The starting design is a 76-residue minibinder that lays two helices against a largely helical target, the UPF0122 protein AWM75_02615 from Lactobacillales.

Target sequence: MELNKTNEVNMLFDFYAPLLTNKQRDYLDLYFRHDYSLGEIADHFAVSRQAVYDNIQRTEKTLLKYEDKLGLAKSYYQRLAIIDCLKHYSDQHPDPELRELLEQLINLDN

Starting binder: SSSSSSSKEIKKLIKKVKRLIKKAEELTDIAQEYVSNENGDDEALEELADSVNVPNQPLIERLEKILKVLDARDSQ

The binder's first helix runs along target Tyr89, Leu86, Ile82 and Leu72. Its second covers target Leu98, Leu101, Leu105 and Leu108, and ends with Arg73 in a salt bridge to target Asp95. All structures and binding effects here are computed, not measured. Each variant mutates the template, the best binder so far, and is compared with it.

Problem: What do Leu13→Phe and Lys16→Arg do to binding?

Solution: They greatly impair predicted binding. Leu13 sits against target Cys85, Leu86 and Tyr89, whereas Phe13 lies by Gln78, Arg79 and Ile82. Arg16 trades target Ile82 for a hydrogen bond to Gln78, and binder Val17 and Leu27 lose contacts. The ring may be too bulky, though either mutation could be responsible.

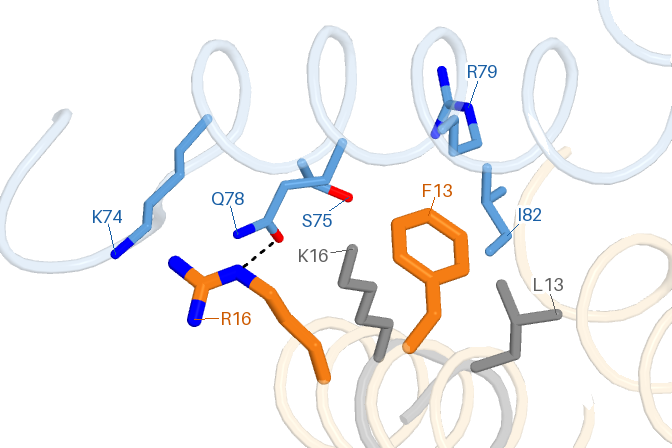
Leu13→Phe and Lys16→Arg near target Gln78, Arg79 and Ile82, with the old binder laid onto the new pose; old side chains are gray, new ones orange and target residues blue. Throughout, dashed lines are the polar contacts of just the one model drawn; the discussion ignores those that don't recur across predictions.

Problem: Does Arg73→Tyr damage the interface?

Solution: Yes, predicted binding suffers. Tyrosine hydrogen-bonds to target Asp95 but gives up the salt bridge, the Tyr89 contact and the hydrogen bonds to the backbone of His93 and Pro94. A neutral ring seems a poor substitute for a flexible, charged side chain.

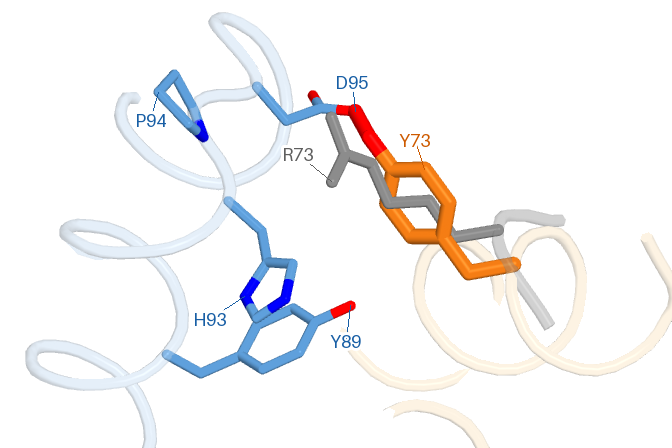
Arg73→Tyr beside target Tyr89, His93, Pro94 and Asp95.

Problem: Which way does affinity move with Arg73→Lys?

Solution: Predicted affinity stays about level. Lysine also loses the backbone hydrogen bonds, but keeps the salt bridge to target Asp95 and the contact with Tyr89. This suggests those two matter more than the backbone bonds.

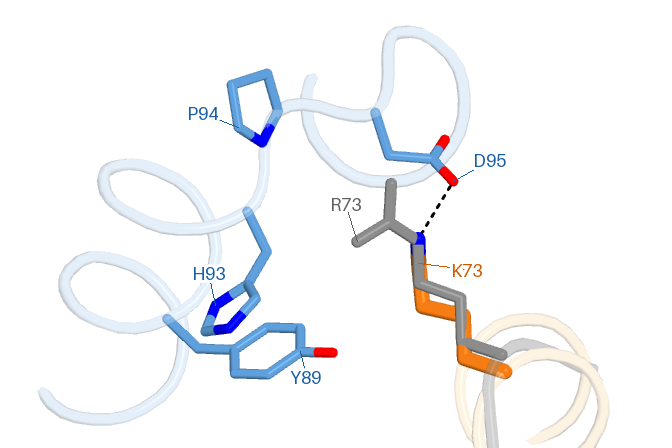
Arg73→Lys beside target Tyr89, His93, Pro94 and Asp95.

Problem: Is the Leu48→Val variant a stronger or weaker candidate?

Solution: Neither; it is modelled as equivalent. Valine still touches target Leu19 and adds Pro18, so a smaller hydrophobic side chain appears sufficient.

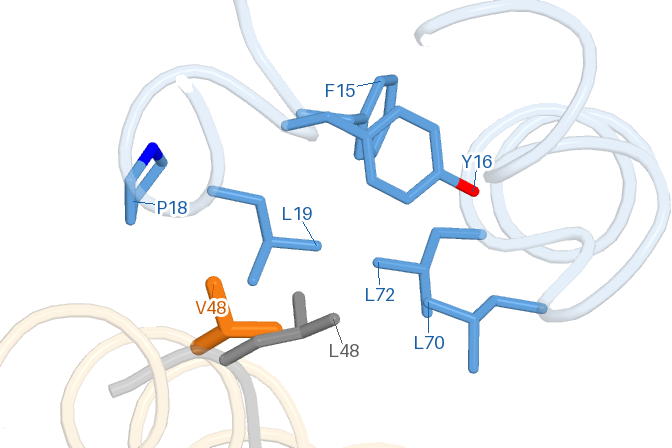
Leu48→Val near target Tyr16, Pro18 and Leu19.

Problem: If we make Ile66→Lys and Val69→Thr, do we lose affinity?

Solution: Yes, predicted affinity falls sharply. Ile66 nestles among target Leu86, Leu98 and Leu101. Lys66 leaves Leu86 and forms salt bridges with Asp95 and Glu97, Thr69 loses hold of Glu97, and the binder shifts. Placing a charge among leucines is a plausible cause, though threonine may contribute.

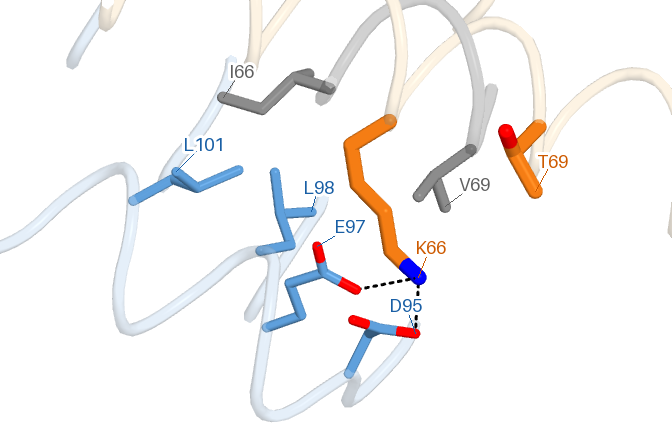
Ile66→Lys and Val69→Thr near target Asp95, Glu97, Leu98 and Leu101, with the old binder laid onto the new pose.

Problem: How do Leu63→Phe and Leu70→Phe affect binding?

Solution: They severely weaken predicted binding. Both rings reach more of the target: Phe63 adds Arg79 and Ile83 to Leu105, and Phe70 adds Leu86 to Tyr89. However, binder Leu13 and Val17 both lose target Leu86, and Leu13 also loses Tyr89. The added bulk may crowd out the first helix.

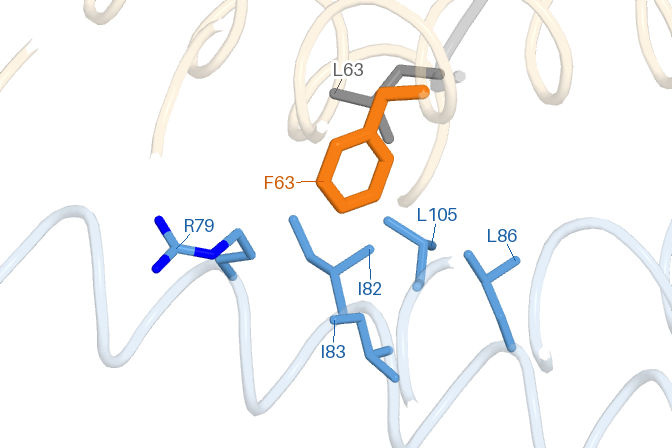
Leu63→Phe among target Arg79, Ile83, Leu86 and Leu105.

Problem: Does Glu38→Asp harm the interface?

Solution: No, binding is expected to hold. This loop position keeps its charge and makes no lasting target contact with either side chain.

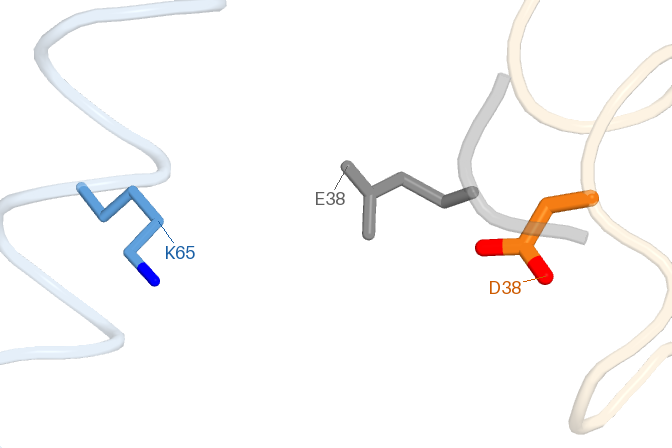
Glu38→Asp with target Lys65.

Problem: Where does Lys23→Gln take affinity?

Solution: Predicted affinity hardly moves. Lysine only grazes target Ser75, while glutamine hydrogen-bonds to Gln78. Small losses at binder Ile66 and Arg73 may offset that bond, or it may simply be worth little.

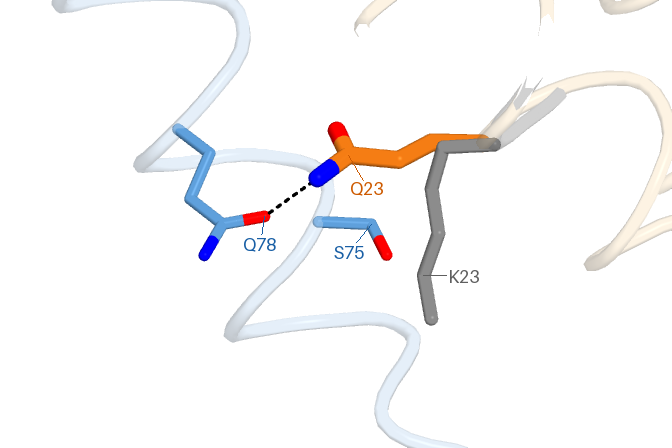
Lys23→Gln near target Ser75 and Gln78.

Problem: Would Pro55→His make a stronger or weaker candidate?

Solution: Stronger, by prediction. Proline has no consistent partner, whereas histidine hydrogen-bonds to target Asp109 and the backbone of Leu108. Its polar ring probably anchors this end of the second helix, and removing proline may also suit the helix. This variant becomes the template.

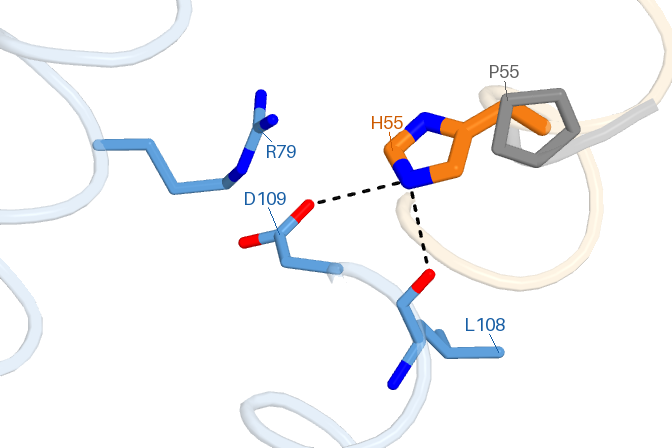
Pro55→His near target Arg79, Leu108 and Asp109.

Problem: Do Lys16→Leu and Leu59→Ile cost affinity?

Solution: No, predicted affinity is kept. Leu16 rests on target Ile82 as lysine does. Ile59 retains target Arg79 and Leu105 and adds Leu108, while binder Leu70 loses Tyr89. Hydrophobic packing seems broadly preserved.

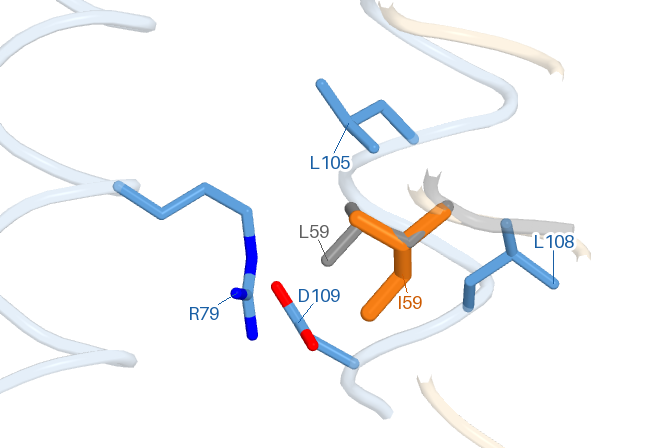
Leu59→Ile among target Arg79, Leu105, Leu108 and Asp109.

Problem: What do Ser6→Asn and Glu9→Gln do to binding?

Solution: They leave predicted binding essentially unchanged. Position 6 loses its hydrogen bond to target His93, while Gln9 stays on Tyr89 and gains one to Gln92. The exchange looks even.

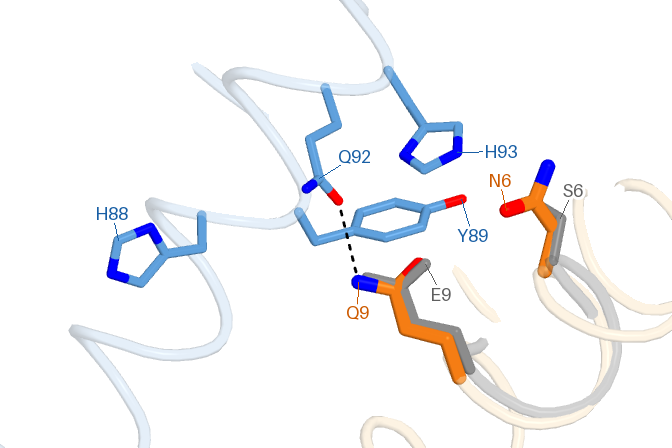
Ser6→Asn and Glu9→Gln near target Tyr89, Gln92 and His93.

Problem: Does Val69→Ile damage the interface?

Solution: No, modelled binding holds. The extra carbon reaches target Leu98 as well as Glu97, with no clear benefit, so the template keeps valine.

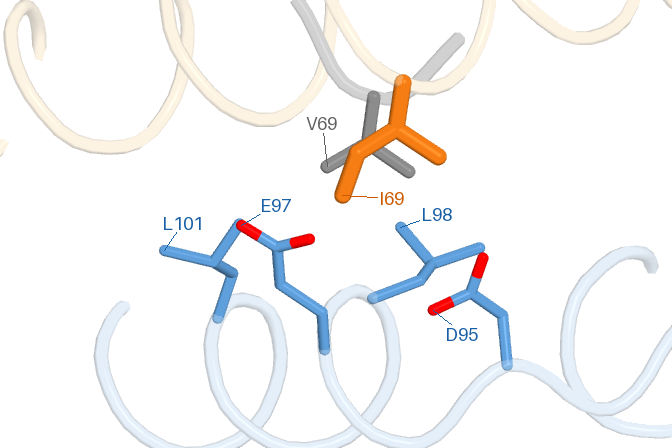
Val69→Ile beside target Glu97, Leu98 and Leu101.

Problem: Which way does affinity move with Asn53→Thr and Pro58→Ala?

Solution: Upward, in the prediction. Position 53 makes no stable target contact before or after, Ala58 touches target Leu108 as proline does, and binder Leu59 moves from target Leu105 to Leu108. These contacts explain little. Alanine may favor the helix, but the two mutations cannot be separated. Both join His55 in the new template.

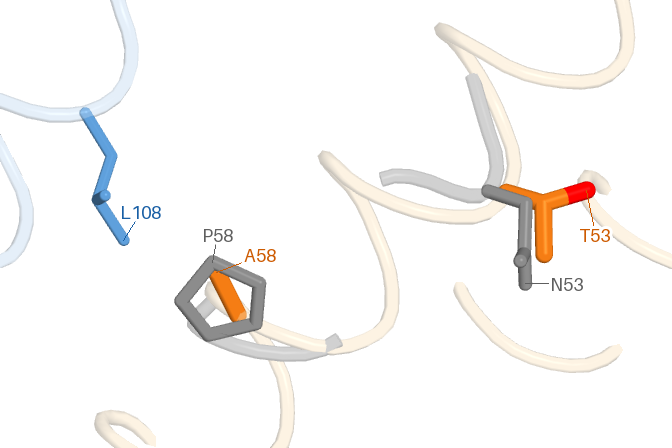
Asn53→Thr and Pro58→Ala with target Leu108.

Problem: Is the variant with Ile66→Val and Val69→Ile stronger or weaker?

Solution: Neither; the prediction is about the same. Val66 keeps target Leu86, Leu98 and Leu101, and Ile69 again adds Leu98. In this pairing, at least, position 66 can shrink while staying hydrophobic.

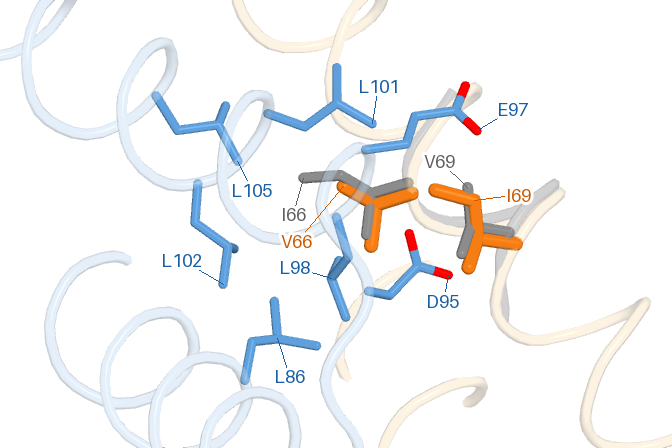
Ile66→Val and Val69→Ile among target Leu86, Glu97, Leu98 and Leu101.

Problem: If we make Val17→Trp and Leu48→Lys, do we lose affinity?

Solution: Yes, the predicted loss is large, and the binder can no longer be placed reliably. In the template, Val17 meets target Leu86, and Leu48 meets Tyr16, Leu19 and Leu72. Either a large ring at the first site or a charge at the second could spoil the fit.

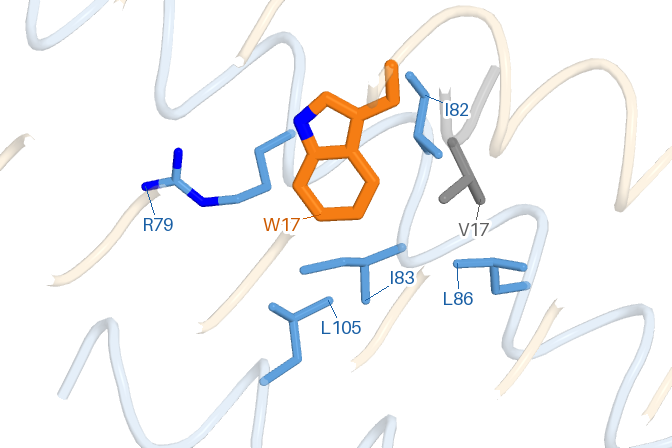
Val17→Trp near target Ile82, Ile83 and Leu86, with the variant laid onto the template's pose.

Problem: What does Val69→Ile alone do on the current template?

Solution: It leaves predicted binding much as it is. Isoleucine again adds target Leu98 to Glu97, and either side chain seems adequate.

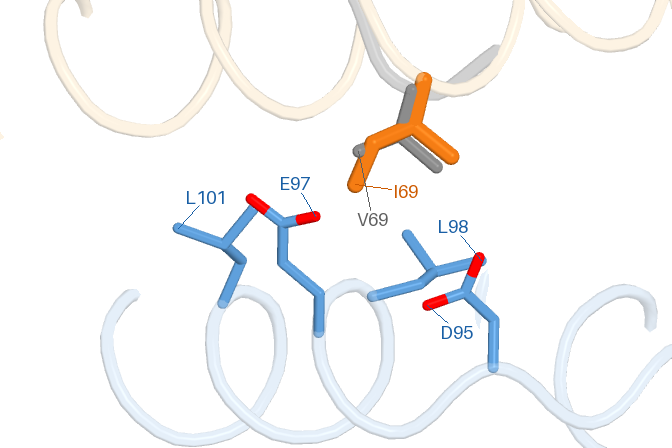
Val69→Ile beside target Asp95, Glu97, Leu98 and Leu101.

Problem: Does Lys16→Leu alone harm the interface?

Solution: No, predicted binding holds. Both side chains lean on target Ile82, suggesting that lysine's carbon chain makes the contact and its charge is dispensable.

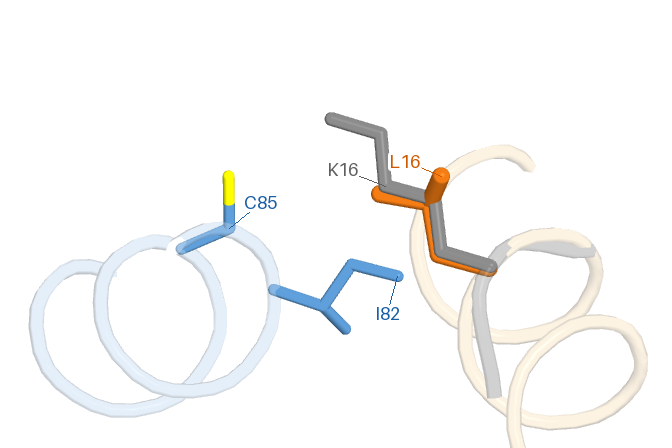
Lys16→Leu near target Ile82 and Cys85.

Problem: Where do Lys23→Glu and Gln32→Asn take affinity?

Solution: Computed affinity stays put. Lys23 now rests on target Gln78, which glutamate only brushes, and position 32 has no regular partner either way. Even a charge reversal appears tolerated at position 23.

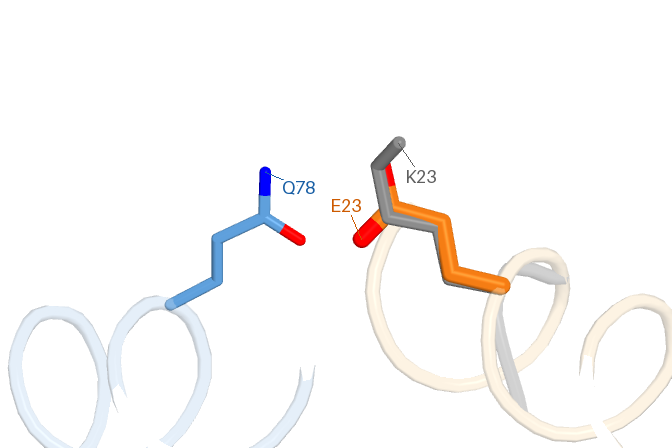
Lys23→Glu beside target Gln78.

Problem: Would Leu59→Val and Leu70→Glu make a stronger or weaker candidate?

Solution: Far weaker, by prediction, with no trustworthy binding arrangement. In the template, Leu59 contacts target Arg79 and Leu108, while Leu70 lightly touches Leu86 and Tyr89. A charge beside that hydrophobic patch may be costly, or valine may be too short.

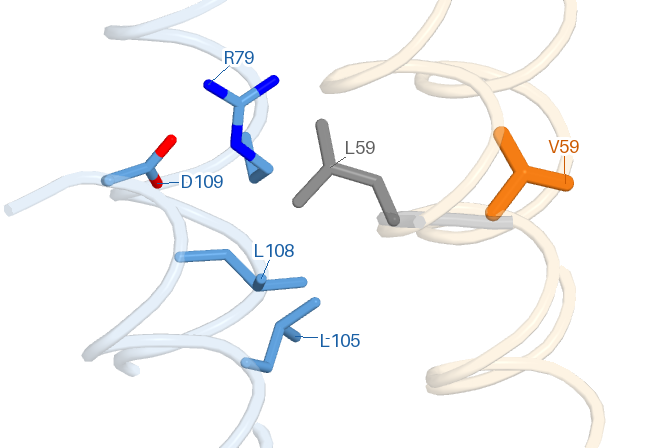
Leu59→Val near target Arg79, Leu105 and Leu108, with the variant laid onto the template's pose.

The best design overall carries Asn53→Thr, Pro55→His and Pro58→Ala. It is predicted to bind far better than the start, with a confidently modelled interface.

Final binder: SSSSSSSKEIKKLIKKVKRLIKKAEELTDIAQEYVSNENGDDEALEELADSVTVHNQALIERLEKILKVLDARDSQ

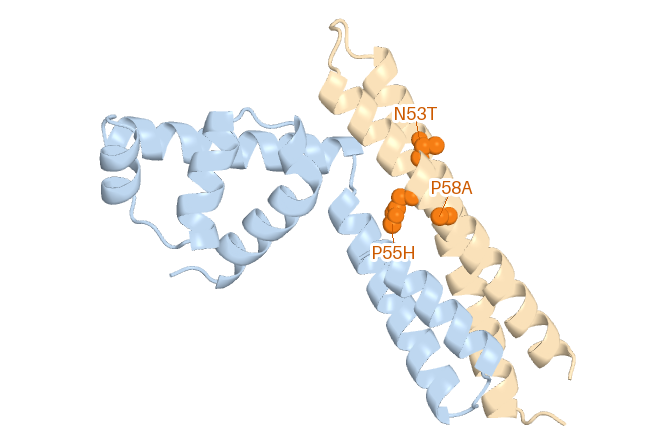
The final complex, with the target pale blue, the binder pale orange and side chains that differ from the start as orange spheres.

For this target, the predictions favor medium-sized aliphatic side chains along the center of the interface. Binder Leu13, Val17, Leu20 and Ile66 cover the patch around target Ile82 and Leu86. Binder Leu59 and Leu63 meet target Leu108 and Leu105, and Leu48 meets Tyr16, Leu19 and Leu72. Conservative swaps at binder positions 48, 59, 66 and 69 can be tolerated, and positions 6, 9, 16, 23, 32 and 38 accept the substitutions tried.

At the ends of the second helix, the predictions favor polar anchors: histidine at 55 for target Asp109 and the Leu108 backbone, and arginine or lysine, rather than tyrosine, at 73 for target Asp95. They also favor Thr53 with Ala58. They disfavor variants with large aromatics at binder positions 13, 17, 63 and 70 or charges at 48, 66 and 70, although each of those mutations comes paired with another, so its own share is uncertain.